Interviewer: The target is an archaeal PIN domain-containing protein, possibly just one domain of it, and the binder is a nanobody.

The target sequence: MTDYYVFDTYALIEIIKGNENYLPYTNSRIVITSFILAELCYLSIRLYGNKKAYEYVDKYSGFVKGINKEIIKDAMNFRYTNIKKKMSIADCIGYILAKKLSIKFLTGDKEFKNLPNVEFVK

The starting nanobody: EVQLVESGGGLVQPGRSLTLSCAASGFAVSDLIMGWYRQAPGKQRELVAAIDGGRLSYADSVKGRFTISRDNAKNSIYLQMNSLRPEDTALYYCAAWNSWDGDLYWGQGTQVTVSS

Backbone model:
Amino acid sequence: MTDYYVFDTYALIEIIKGNENYLPYTNSRIVITSFILAELCYLSIRLYGNKKAYEYVDKYSGFVKGINKEIIKDAMNFRYTNIKKKMSIADCIGYILAKKLSIKFLTGDKEFKNLPNVEFVK
Amino acid sequence: EVQLVESGGGLVQPGRSLTLSCAASGFAVSDLIMGWYRQAPGKQRELVAAIDGGRLSYADSVKGRFTISRDNAKNSIYLQMNSLRPEDTALYYCAAWNSWDGDLYWGQGTQVTVSS
């Protein structure tokens, strides 16, 4: 299966940890944003230290794709409309990017589970 | 100005073949991620095939039957659709994605109808 997904940070971390539920997605085309890469770096520093974190940033930096102002505007409106769900900026941008590209947002965040174009994996 | 113009759609019987073409202007097709999407009545638009440099991607529903290709000299992409099924009936769109700046461009679509 050679599908495109926008990955959230949790999905990347679970792949790094070897979570078997993510095995079907390890050969997919990865799309991430600089916001997701920044989150990956910070969480990896906390979990594994700087050396490993920088290795993961180097590994995933080639999958970073640009976002335009339309995506930013739509994502922040979406976040505000769903303010009670406590969705992060990075996840809202990733979700709206996936929606614009008509591909799925791969996430383990339950707040997104029932939204259209979501691939929910825990 | 970026423009994408699809052609080659039509009415065909199940099991037959069609080739769709997309002529691009305003950019080189080798510089962007190019794709074919389709939208059946009452359904969401779905990615069918994409070409990103030398890498090809296909939806599971069309893998083995459809082939995307690129001709840089004609600044065009193609979708060869073999073994067509009624479920392939849709409006087919050419798309270009500038993954650097996030801009996405769409053609107007070409209709493919597969029926007896």

Where do they meet?

Designer: The site combines target strands bearing Y4, R29 and V31, a loop from K65 to N68, and a helix end around L101. The nanobody, numbered sequentially rather than by an antibody scheme, reaches it with CDR2, CDR3 and framework residue Y37. All structures and effects here are computed rather than measured, with each outcome resting on a score for the predicted interface.

Interviewer: What does the replacement L104I in CDR3 do?

Designer: It is predicted to bind more tightly and becomes the running best. Leucine rests against target L101, while isoleucine also reaches K100 on that helix. Elsewhere, binder R45, L47 and A50 gain contact with target S102, I103 and Y4 respectively, so the different branching may help the whole nanobody settle.

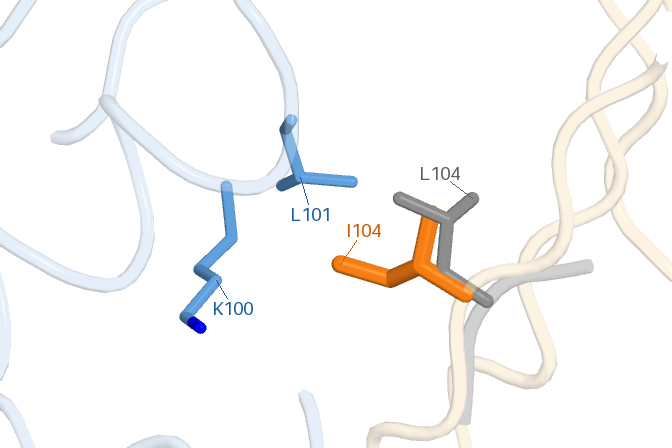
L104I is shown with the old side chain gray, the new one orange, and target K100 and L101 blue. Each close-up shows one of several predicted models, with close polar atoms joined by dashes; the text counts only contacts that most of the models share.

Interviewer: And W97Y, also in CDR3?

Designer: The score is about level, so tryptophan stays. Tyrosine keeps the contacts with target K65 and L101, loses V31 and hydrogen-bonds to the G66 backbone. Binder D101 also loses its backbone bond to target N68. The gains and losses may cancel.

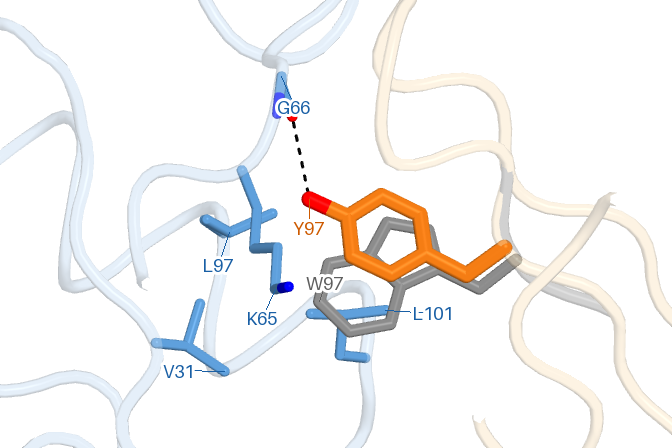
W97Y is shown with target V31, K65, G66, L97 and L101.

Interviewer: How does I104Q fare?

Designer: It brings a large predicted loss, and isoleucine is kept. The variant cannot be placed reliably, so its contacts are unknown. A polar amide is probably a poor partner for target L101 and the hydrocarbon stem of K100, where isoleucine lies.

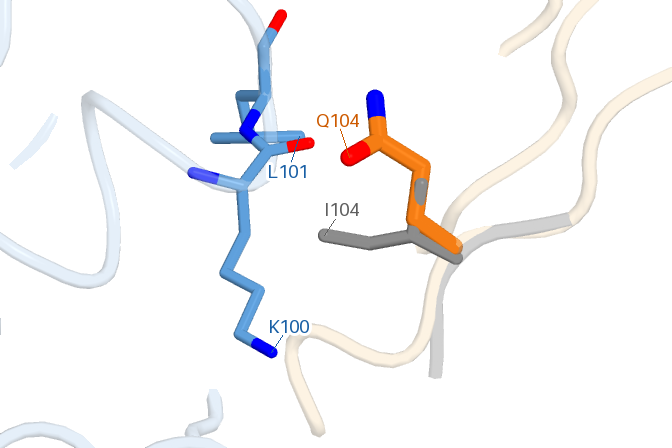
I104Q is laid onto the earlier design's pose beside target K100 and L101.

Interviewer: What about L56I in CDR2 together with G102A in CDR3?

Designer: The pair is far inferior by the score and is dropped. In the running best, binder L56 and G102 hydrogen-bond through their backbones to target R29 and N68 respectively. Either replacement could disturb that geometry, but there is no dependable structure, and neither can be singled out.

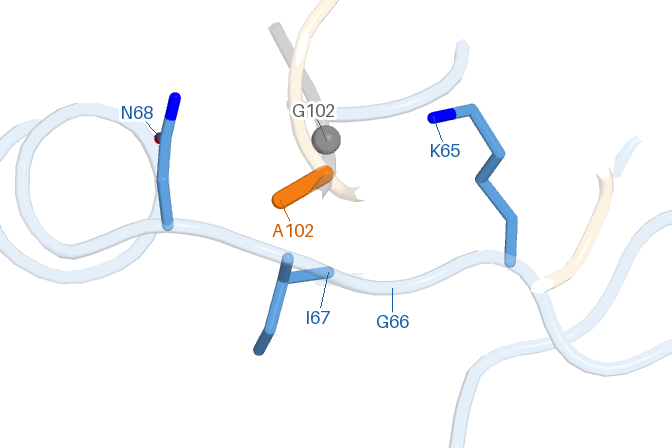
G102A is shown with target K65, G66, I67 and N68.

Interviewer: What comes of D52E in CDR2?

Designer: This is expected to enhance affinity, and it is carried forward. Aspartate only grazes target Y4, whereas glutamate hydrogen-bonds to it and forms a salt bridge with target K65. The charge is unchanged, so the extra methylene seems to supply the reach that the carboxylate needs.

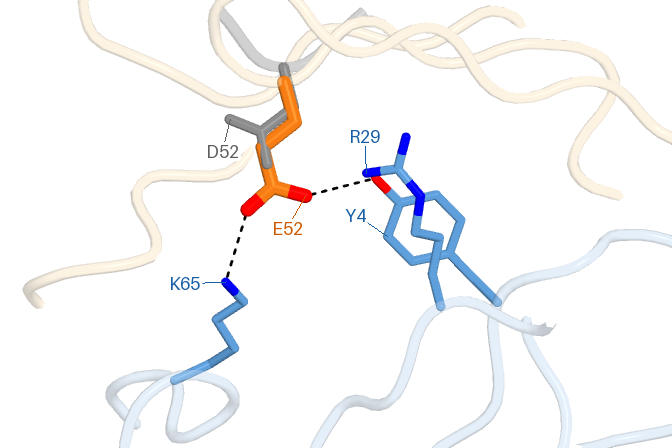
D52E is shown with target Y4, R29 and K65.

Interviewer: Suppose R55L in CDR2 comes with I104M?

Designer: That variant is predicted to bind much more weakly, so neither stays. Leucine still lies against target R29 and removes a close pairing of positive charges, which looks helpful. However, methionine keeps target L101 but loses K100, and binder R45 and S99 lose their packing against target S102 and K65. Those losses may outweigh any electrostatic relief, though the replacements cannot be judged separately.

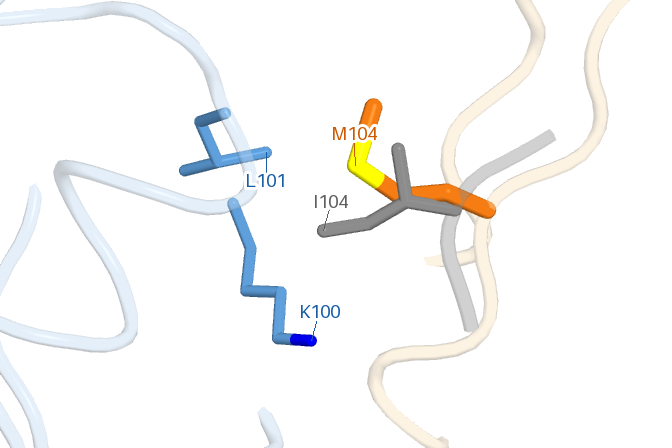
I104M is shown with target K100 and L101.

Interviewer: How about D101T in CDR3?

Designer: A predicted gain makes it the new running best. Both residues form the same backbone hydrogen bond with target N68, so the contacts do not explain the improvement.

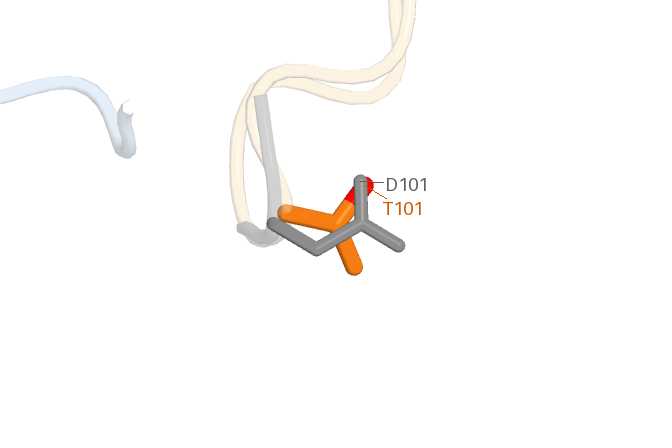
D101T is shown with no target residue near enough to draw.

Interviewer: And a round combining A59H in CDR2 with G102T?

Designer: Together they are expected to reduce affinity sharply, and both are discarded. Binder A59 only skims target M1 and T2, while G102 bonds to target N68. The variant's placement is uncertain. Added bulk at either position could be responsible.

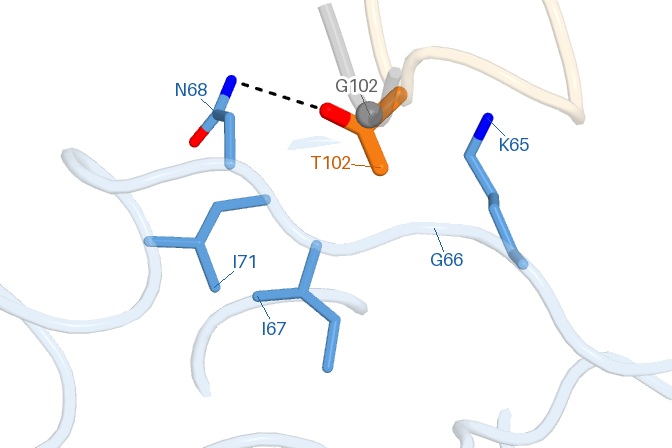
G102T is shown with target K65 through N68 and I71.

Interviewer: What does L32M in CDR1 do?

Designer: Predicted binding is essentially unchanged, and leucine remains. Neither side chain has a consistent target contact, which may explain the indifference. Elsewhere, binder L56 gains a backbone bond to target R29, while binder E52 loses a salt bridge to that arginine.

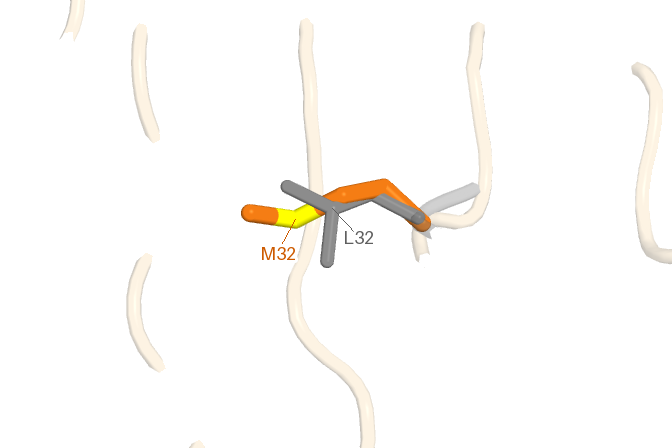
L32M is shown with no target residue in drawing range.

Interviewer: What about W100K and G102S, both in CDR3?

Designer: The pair is superior by the score and joins the running best. Binder position 100 stays peripheral, with tryptophan brushing target G66 and lysine brushing G66 and I67. Serine hydrogen-bonds to the target G66 backbone, in place of glycine's bond to N68.

The changes spread further. Binder W97 gains contact with target Y4, and binder L56 and T101 gain backbone bonds to target R29 and N68. Binder E52 loses its salt bridge to target R29, D60 its backbone bond to target M1, and I104 its packing against target K100. A small hydroxyl side chain may suit this loop, but the credit belongs to the pair.

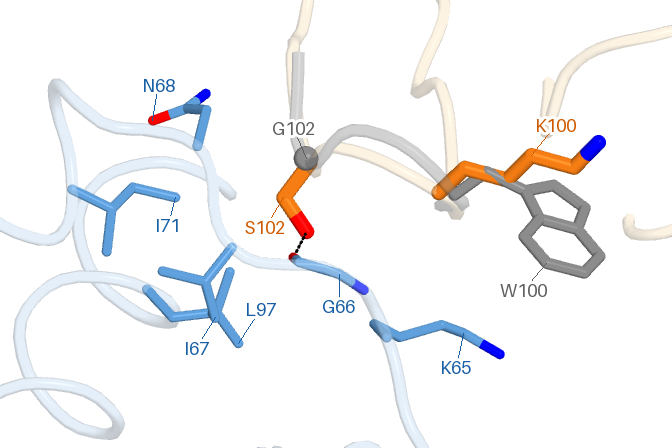
G102S and W100K are shown with target K65 through N68, I71 and L97.

Interviewer: What follows from S102I?

Designer: Much weaker binding is predicted, so serine stays. No trustworthy arrangement emerges, but isoleucine has no hydroxyl to offer target G66, and its branched bulk may crowd the loop. Here the effect can be assigned to binder position 102 alone.

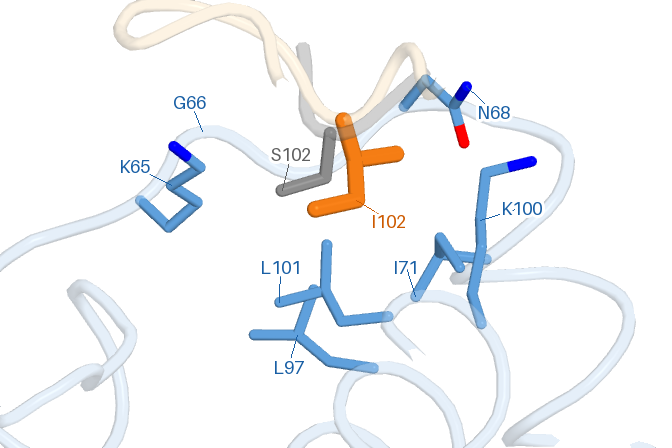
S102I is shown with target residues including G66, N68, I71 and L97.

Interviewer: And W97Q?

Designer: The predicted loss is large, and tryptophan is retained. Its rings span target Y4, V31, K65 and L101, linking the strands, loop and helix. The glutamine variant has no reliable placement. Since tyrosine scores about level in an earlier round, a broad aromatic face appears to be what matters.

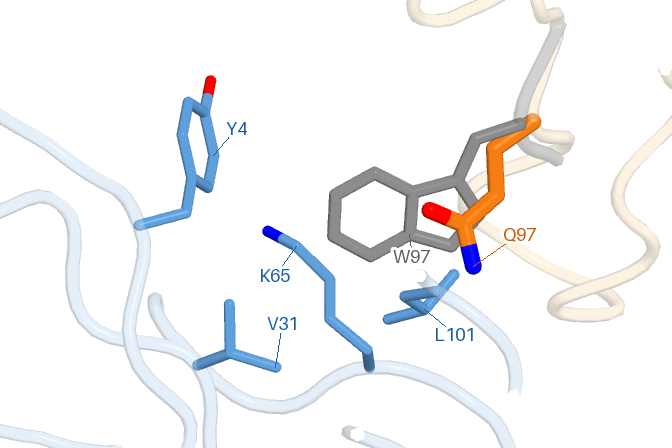
W97Q is laid onto the earlier design's pose with target Y4, V31, K65 and L101.

Interviewer: How does S57G in CDR2 compare?

Designer: It is inferior by the score and is not kept. Serine sits against target Y4 and hydrogen-bonds to R29, while glycine manages only a glancing contact with target D3. Even this small side chain seems to help hold CDR2 against the strands.

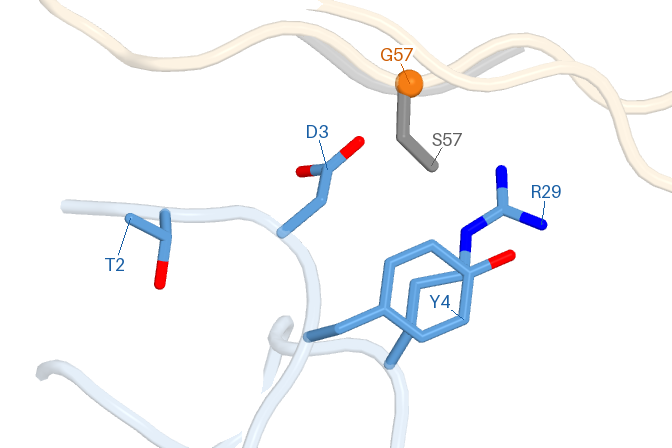
S57G is shown with target T2, D3, Y4 and R29.

Interviewer: What happens with E52V?

Designer: It is expected to reduce affinity greatly, so glutamate stays. The modelled complex is too uncertain to read, but valine's short, nonpolar side chain can supply neither the hydrogen bond to target Y4 nor the salt bridge to K65. Alongside the aspartate result, this suggests that both reach and polar chemistry count.

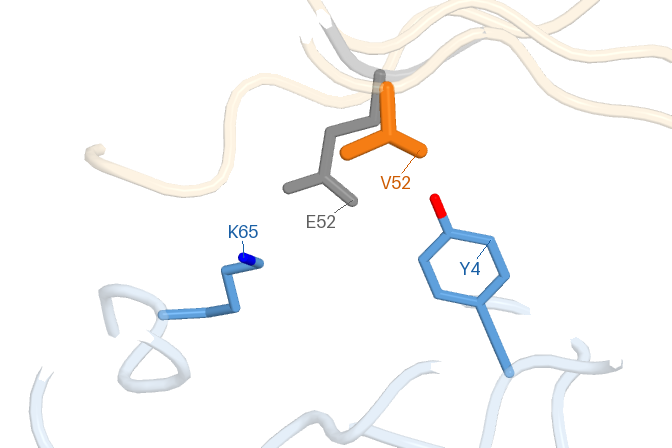
E52V is laid onto the earlier design's pose beside target Y4 and K65.

Interviewer: And S99H with I104V in CDR3?

Designer: This variant is predicted to bind more weakly and is set aside. Histidine preserves serine's contact with target K65 and its backbone bond to G66. Valine hardly reaches target K100 and L101, whereas isoleucine nestles against L101. The shorter side chain is a plausible cause, though this round does not isolate it.

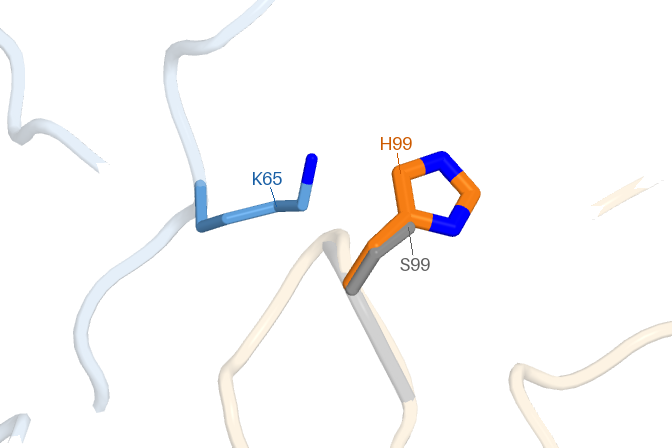
S99H is shown with target K65.

Interviewer: What does Y58L in CDR2 change?

Designer: Little by the score, so the running best stands. Tyrosine lightly meets target T2 and D3. Leucine leans on target M1 and makes a backbone bond with T2, but binder S57 loses its packing against target Y4, perhaps an even trade.

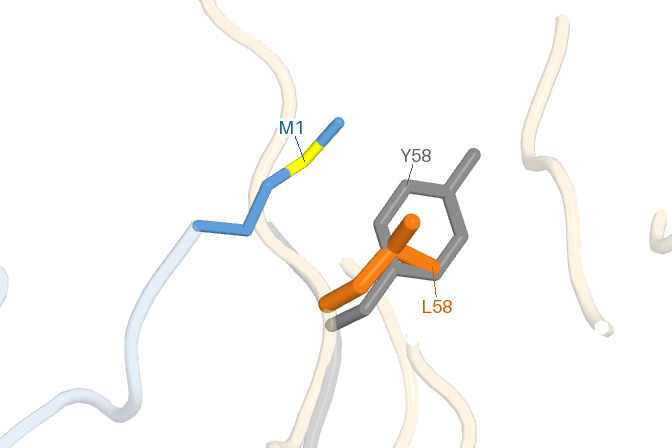
Y58L is shown with target M1.

Interviewer: How do S102H and D103Q in CDR3 fare together?

Designer: They give a steep predicted loss, and neither is adopted. Binder S102 and D103 hydrogen-bond to target G66 and N68 respectively. Larger side chains might disrupt that fit, but the variant yields no credible structure, and the effects cannot be separated.

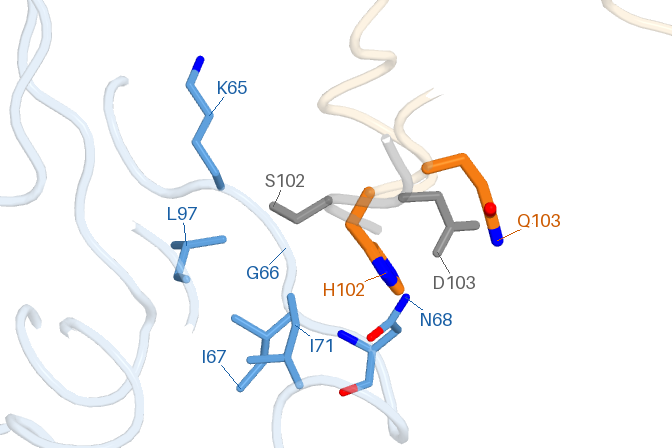
S102H and D103Q are shown with target K65 through N68, I71 and L97.

Interviewer: Which design is best overall?

Designer: The one carrying D52E, W100K, D101T, G102S and L104I. It is predicted to bind far more tightly than the start, and its interface is modelled with confidence.

Its sequence: EVQLVESGGGLVQPGRSLTLSCAASGFAVSDLIMGWYRQAPGKQRELVAAIEGGRLSYADSVKGRFTISRDNAKNSIYLQMNSLRPEDTALYYCAAWNSKTSDIYWGQGTQVTVSS

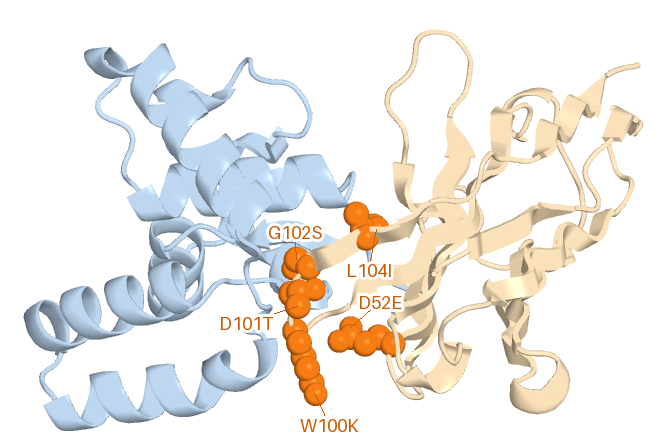
The whole final complex is shown with the target pale blue, the binder pale orange, and side chains that differ from the start as orange spheres.

Interviewer: What does this target want from a binder?

Designer: The predictions favor an aromatic residue at binder position 97, covering the patch around target K65 and L101, and isoleucine at 104 against the helix. In CDR2 they favor glutamate at 52, long enough to reach target Y4 and K65, and serine at 57 for target Y4 and R29. Framework Y37, R45 and L47 add contacts along target L101 to I103, though no round varies them.

Along the target loop at G66 and N68, the favored design relies on hydrogen bonds from the backbones of binder S99 and T101 and from S102 and D103. Serine or glycine looks safest at binder 102. Isoleucine there scores far worse, as do pairs containing alanine, threonine or histidine, so small size alone may not be enough.

Binder positions 32 and 58 tolerate the replacements tried. The predictions argue against glutamine at 97 or 104, valine at 52, and removing the side chain at 57.